Client: A tryptophan lies on a strand beside the helices of the site on my target, a stress-response A/B barrel domain-containing protein from Streptomyces.

The target sequence is: MIRHTVLFRFRPEVDWSDARARAAEAATAGHPDHIEEILGWEFGRNMTERPVAYDFALIGTFADRGAVDRYLVHPDHVRGVELWKEIATWVVADFAVA

My starting antibody Fv is: VH: QVQLVQSGAEVKKPGSSVKVSCKASGGSISRSFVSWVRQAPGQGLEWMGWIVPKYDVANYAQKFQGRVIITADESSNTAYMELNSLKSEDTAVYYCAKEEMTELDQFGQYILKGLDIWGQGTMVTVSS VL: DIVLTQTPLSLPVSLGDQASISCRSSQSLVYSDGDTDLHWYLQKPGQSPKLLIYKVSNRASGVPDRFSGSGSGTDFTLKISRVEAEDLGVYFCSQSKGLLYTTFGAGTKLELK

Predicted complex (target, then binder):
């Protein structure tokens, strides 16, 4: 199985009061309803106030690399990406689990 | 070099359907975004949707959602576009075009460089 | 959807002239990482469109260096330094909102005076 980990950081002028940030969060939260490849889905807003902290975290679980590849081009995921790209940047780590 | 060859011109009645084929030679379409773009006579270009044949995942322009079906058959290296409930304003040349699915950016999204390979076009005429 | 407005719709030229075609988008095409998916195509009479310029300023393979693209945000320009007979046809700009959708400008016809 593959654990897909994403950390999002807002642009300086953006915070959770921005309607675009709430729309991007909602799109991410909705992905499992449309994307069958998602076996596990955990996310949340950062709760700490440290300079190194990112603003939002997502952890997805997928059967294999093929499932991740299909997820990446899925129209619902593509829509979510476009919402996040307007307000944030992110980093990714994908790693194998048992 | 990859070439896209489309099926021949068609004349259709309102309310019917058309299915246009797009066969590739000189390379596989499996790892490509294969788009369909139409052009009404004397008019501009209108994107209809794409398919990634390897994953059998299609995405449609909202205007065509519910009327268009884009499919692919990897074994024949062919993509298809079916447009249902035809109207006279659907009279157009229908193009298939593709771009390679090669590199990912720092966000894990495909880097696309525009539609670089185009089919010859298929004229579809809808008249009573 | 993002609307692309091209000006002029018709551009009469003499061979050897410099030509300039504008494409304006209804929204900024710049993402937070600075990427811009604005492309240019040429459709010669009776032919399929051909990609000329991708991502604002990059010439596609085989495109002569007399073609150049520039711009940012909402305003983009295609320039031809010296028009040749083979350059005549209709020029389209396009944008892609990532993988979500693509839209085209209405086209600019480059034609002889």

Consultant: All structures and binding effects here are computed, with no experiment behind them. HC and LC mark the antibody's heavy and light chains, each numbered sequentially, and residues without a prefix are the target's. Your tryptophan is W90, contacted by HC F107 in CDR-H3.

Client: What does LC S32I with LC L99V do?

Consultant: Predicted affinity is lower. In CDR-L1, LC S32 hydrogen-bonds to the backbone of K85 and A88. Isoleucine has no hydroxyl and only rests against R11 and A88. In CDR-L3, LC V99 still meets V78. The lost bonds may matter, but neither mutation is tested alone.

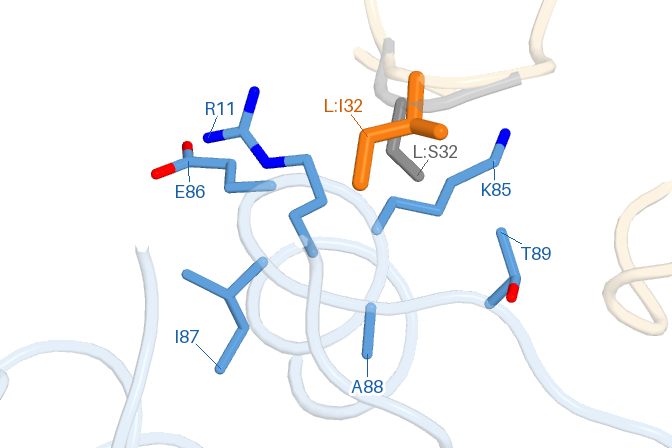
LC S32I near R11, K85 and A88, with the old side chain gray, the new one orange and target residues blue. Each close-up shows one of several predicted models, with close polar atoms joined by dashes; the text follows the consensus of the predictions, so the two can differ.

Client: And HC S28T?

Consultant: It ranks about the same. Neither serine nor threonine at this CDR-H1 position makes lasting contact with the target.

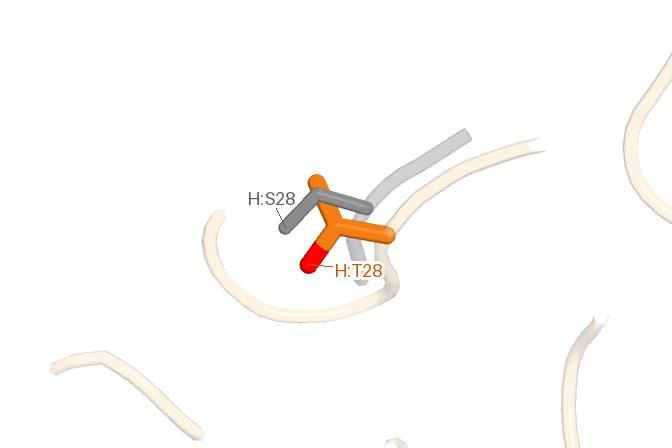
HC S28T, with no target residue close enough to draw.

Client: How about HC G108D with LC L100F?

Consultant: That variant ranks worse. In CDR-H3, aspartate leans on L72, which glycine only grazes, but HC F107 loses its backbone hydrogen bond to W90. In CDR-L3, LC L100 lies across V78, R79 and E82, whereas phenylalanine keeps only R79. A flat ring may fit this helix face less well.

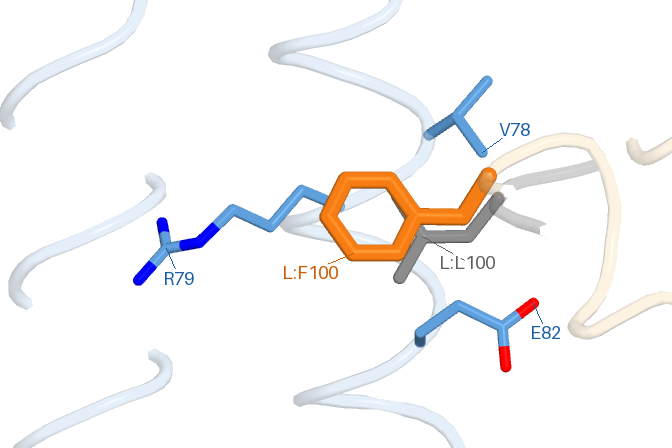
LC L100F beside V78, R79 and E82.

Client: Suppose we combine HC F33M and LC L100G.

Consultant: Predicted affinity is far lower, and no reliable binding mode emerges. The pair removes the CDR-H1 ring resting on V73 and the leucine side chain covering V78. Either loss of nonpolar surface could be responsible.

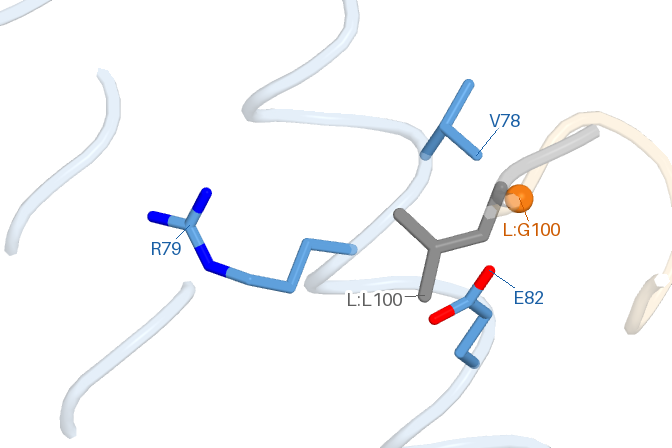
LC L100G with V78, R79 and E82.

Client: What about LC Y31E and LC K97N?

Consultant: They rank worse. LC Y31 hydrogen-bonds to E82 and lies against K85. Glutamate forms a salt bridge with K85, but also puts negative charge next to E82. Asparagine gives up the salt bridge from LC K97 to E86. Both mutations plausibly suit this acidic stretch poorly.

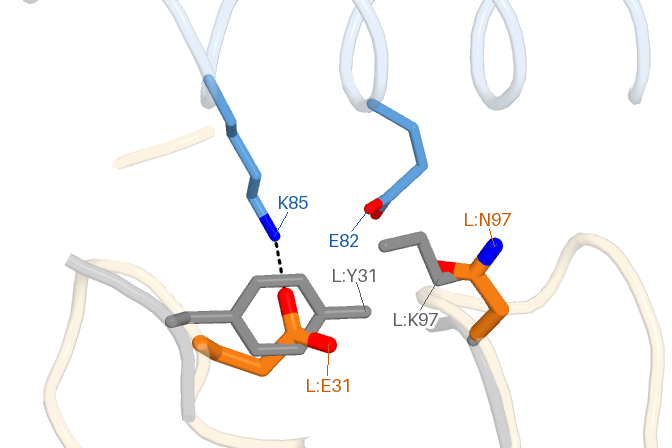
LC Y31E and LC K97N near E82 and K85, with the old binder laid onto the new pose.

Client: HC Y55Q together with LC L99W?

Consultant: This ranks far worse. HC Y55, in CDR-H2, hydrogen-bonds to D69 and sits against D69 and R70. Glutamine lacks that broad ring, and tryptophan may crowd V78, though the pose is too uncertain to tell.

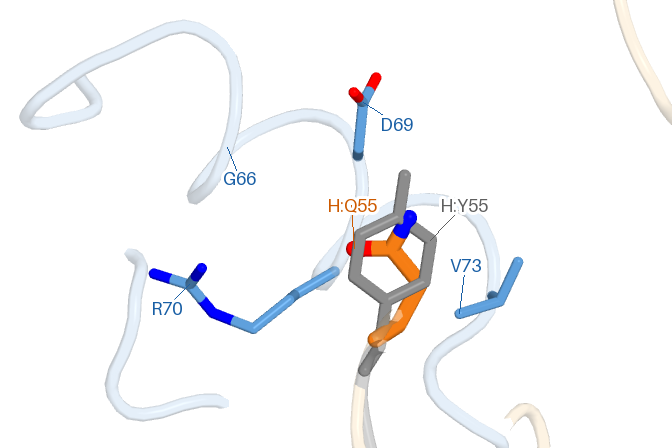
HC Y55Q near D69, R70 and V73.

Client: And HC N59S alone?

Consultant: Predicted affinity is lower. Both side chains touch P75 from CDR-H2, so the contacts don't explain the drop. The shorter serine may cover the proline less fully.

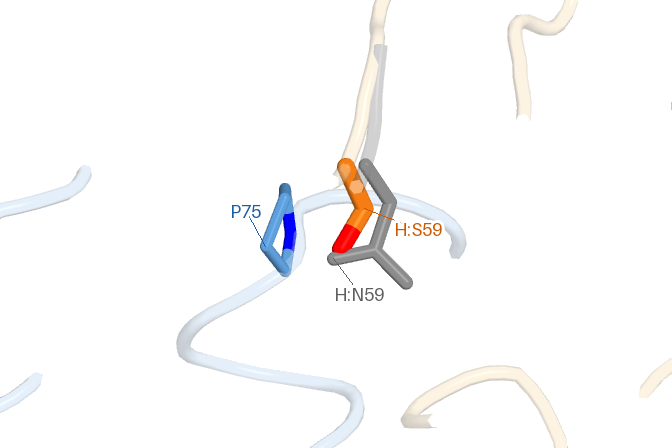
HC N59S beside P75.

Client: How do LC G98R and LC L100I fare?

Consultant: They rank far worse, and the model cannot place the antibody dependably. LC G98 hydrogen-bonds to E82 through its backbone, an approach that a large side chain might obstruct. Isoleucine branches closer to the backbone than leucine and may also sit differently on the helix.

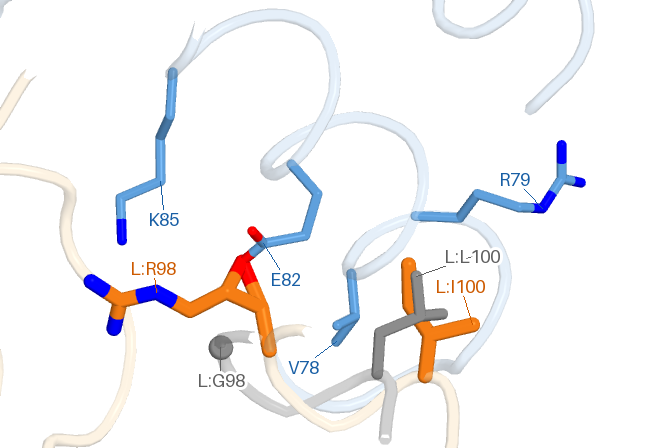
LC G98R and LC L100I near V78, R79, E82 and K85.

Client: What if we make LC L99F and LC L100W?

Consultant: Predicted affinity is much lower, with no trustworthy pose. Both original leucines touch V78, and adjacent aromatic rings may be too bulky there.

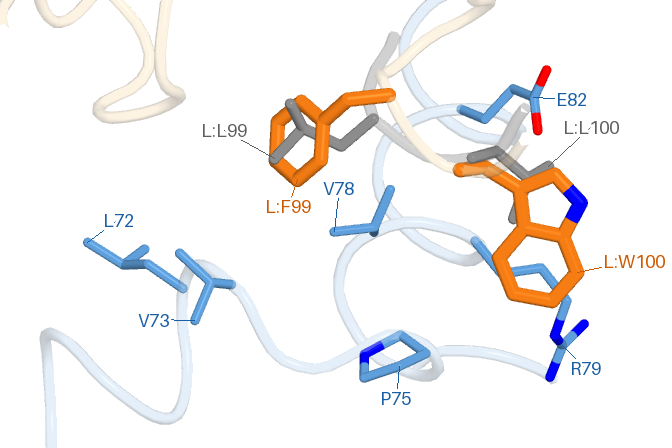
LC L99F and LC L100W around P75, V78, R79 and E82.

Client: Consider HC Y55R with LC Y31I.

Consultant: The variant ranks far worse and has no convincing placement. It removes the tyrosines that hydrogen-bond to D69 and E82. Arginine could in principle pair with D69, but it would also be near the positive R70.

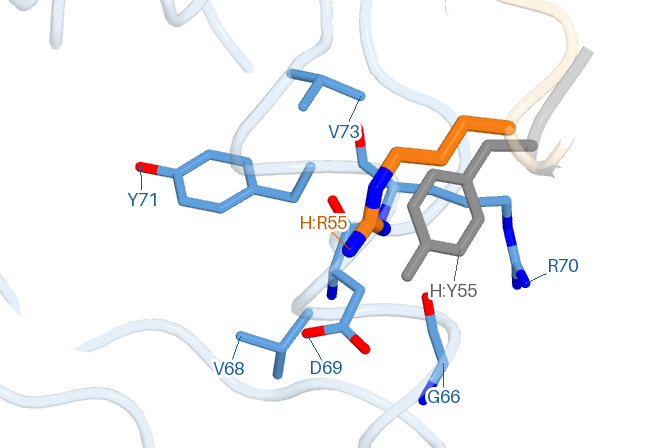
HC Y55R near D69, R70 and V73, with the variant laid onto the earlier design's pose.

Client: What happens with LC S32A and LC L99F?

Consultant: Predicted affinity is lower. Alanine keeps the backbone hydrogen bond with K85 and touches R11, I87 and A88, but loses the hydroxyl's bonds. Phenylalanine still meets V78, while LC K97 loses its salt bridge to E86. The starting sequence remains the best design so far.

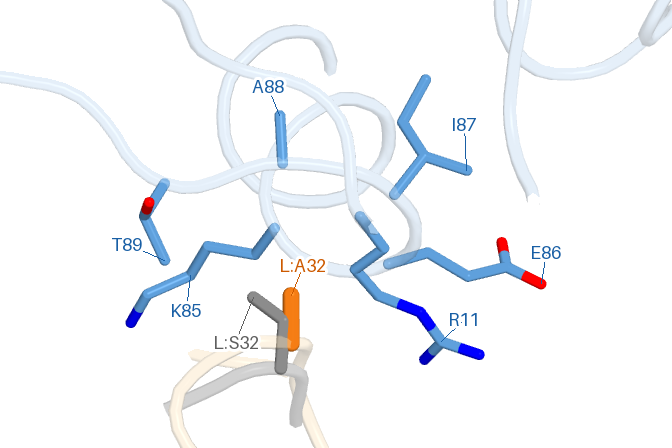
LC S32A beside R11, K85, I87 and A88.

Client: And HC G108D paired with HC K113R?

Consultant: This ranks better and becomes the best design so far. Aspartate rests on L72, and neighboring HC Q109 gains a hydrogen bond to the L72 backbone, although the backbone bonds from HC F107 to W90 and LC G98 to E82 disappear. Neither residue at HC 113 holds a target contact. The credit can't be divided, but the result suggests LC L100F was the liability in the earlier HC G108D variant.

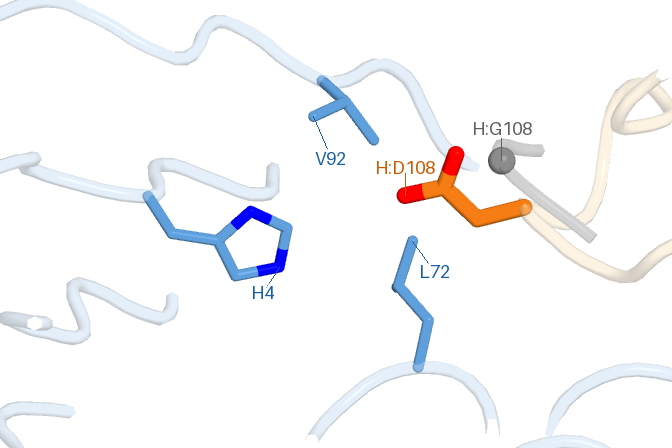
HC G108D near H4, L72 and V92.

Client: On that background, what do HC K54I and LC S32V do?

Consultant: Predicted affinity is higher, so both are carried forward. Valine trades serine's hydrogen bond to the K85 backbone for contact with R11, so that hydroxyl appears dispensable here. HC 54 stays clear of the target before and after. The contacts don't reveal which mutation helps.

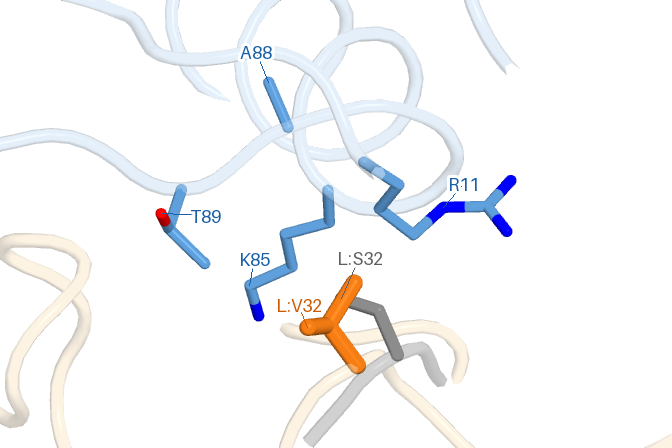
LC S32V near R11, K85, A88 and T89.

Client: What about HC D108Y?

Consultant: It ranks better, giving a new best design so far. Aspartate reaches only L72, whereas tyrosine extends across H4, L72, V92 and D94 and hydrogen-bonds to D94. The ring probably covers nonpolar surface between helix and sheet while its hydroxyl finds an acidic partner. HC F107 regains its bond to W90, though LC Y31 loses its bond to E82.

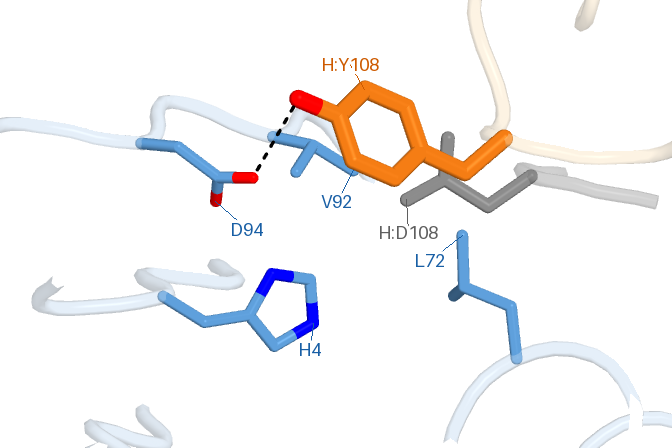
HC D108Y among H4, L72, V92 and D94.

Client: And HC T102G with LC S96A?

Consultant: Predicted affinity is essentially unchanged, and the pair isn't kept. Both positions lie in CDR3 loops, yet neither engages the target before or after.

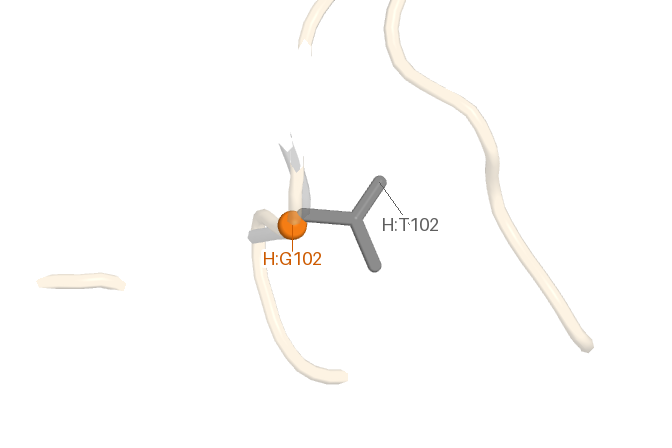
HC T102G, with no target residue near enough to show.

Client: How does HC F33S with LC Y31F do?

Consultant: It ranks far worse. Serine loses the ring's contact with V73, and HC W50 leaves V73 as well. LC F31 no longer rests on K85, and LC K97 loses a salt bridge to E82. Both ends of the interface seem to loosen, so neither mutation can take all the blame.

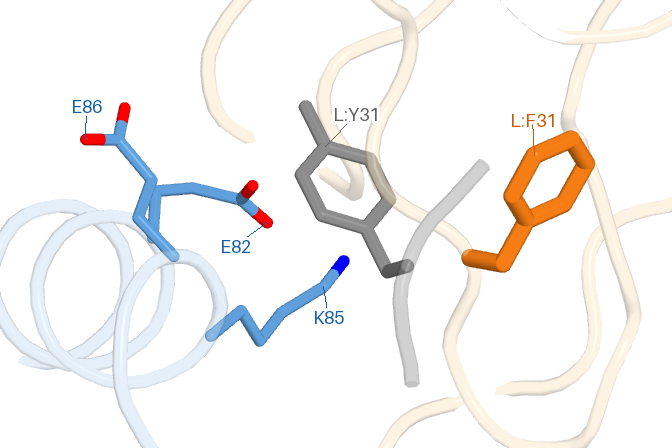
LC Y31F near E82, K85 and E86.

Client: What of HC I111N?

Consultant: The ranking hardly moves, so isoleucine stays. Neither side chain at this CDR-H3 position has a persistent target contact, although HC Q109 picks up V81.

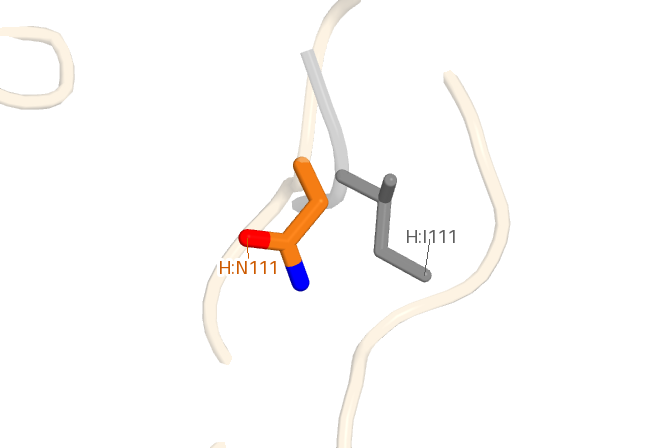
HC I111N, with no target residue within drawing range.

Client: And HC I54K with HC Y108N?

Consultant: Predicted affinity is far lower. Asparagine retains L72 and V92 but loses H4 and the hydrogen bond to D94, and LC K97 parts from E82. The restored lysine makes no target contact. Losing tyrosine's reach is the likelier cause, though the lysine may contribute indirectly.

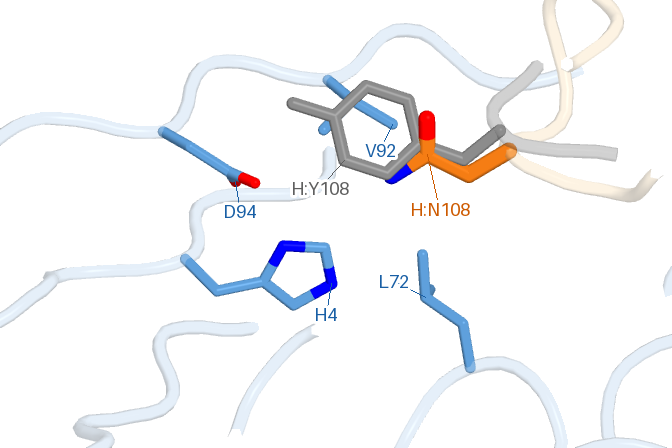
HC Y108N near H4, L72, V92 and D94.

Client: Which design comes out best overall?

Consultant: The one carrying HC K54I, HC G108Y, HC K113R and LC S32V. It ranks far better than the start, with a confidently modeled interface.

Its sequence is: VH: QVQLVQSGAEVKKPGSSVKVSCKASGGSISRSFVSWVRQAPGQGLEWMGWIVPIYDVANYAQKFQGRVIITADESSNTAYMELNSLKSEDTAVYYCAKEEMTELDQFYQYILRGLDIWGQGTMVTVSS VL: DIVLTQTPLSLPVSLGDQASISCRSSQSLVYVDGDTDLHWYLQKPGQSPKLLIYKVSNRASGVPDRFSGSGSGTDFTLKISRVEAEDLGVYFCSQSKGLLYTTFGAGTKLELK

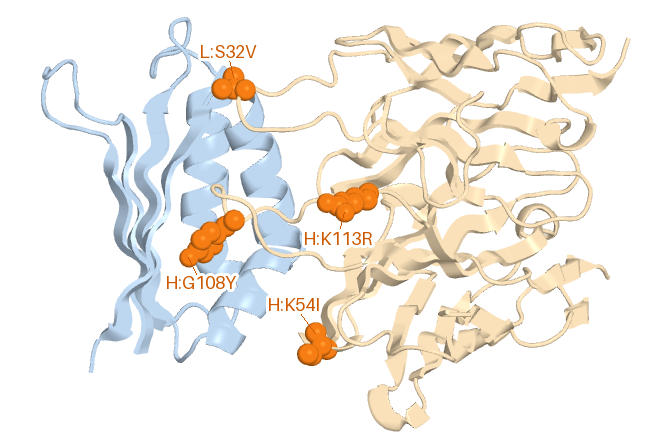
The final complex, with the target pale blue, the binder pale orange and side chains that differ from the start as orange spheres.

Client: So what does this target want from a binder?

Consultant: The predictions favor tyrosine at HC 108, spanning H4, L72, V92 and D94, which is the clearest gain from a single mutation. Next to it, HC F107 holds W90. They favor keeping aromatics around V73 at HC 33, 50 and 110, tyrosine at HC 55 for D69, and asparagine over serine at HC 59 for P75.

On the light chain, they favor leucines at LC 99 and 100 against V78, lysine at LC 97 for E82 and E86, tyrosine at LC 31 against K85, and glycine at LC 98. Valine at LC 32 is accommodated beside R11. Much of this rests on paired mutations, so individual preferences are tentative.

The predictions argue against negative charge beside E82, bulky rings or glycine at LC 100, and stripping the aromatic side chains from the interface.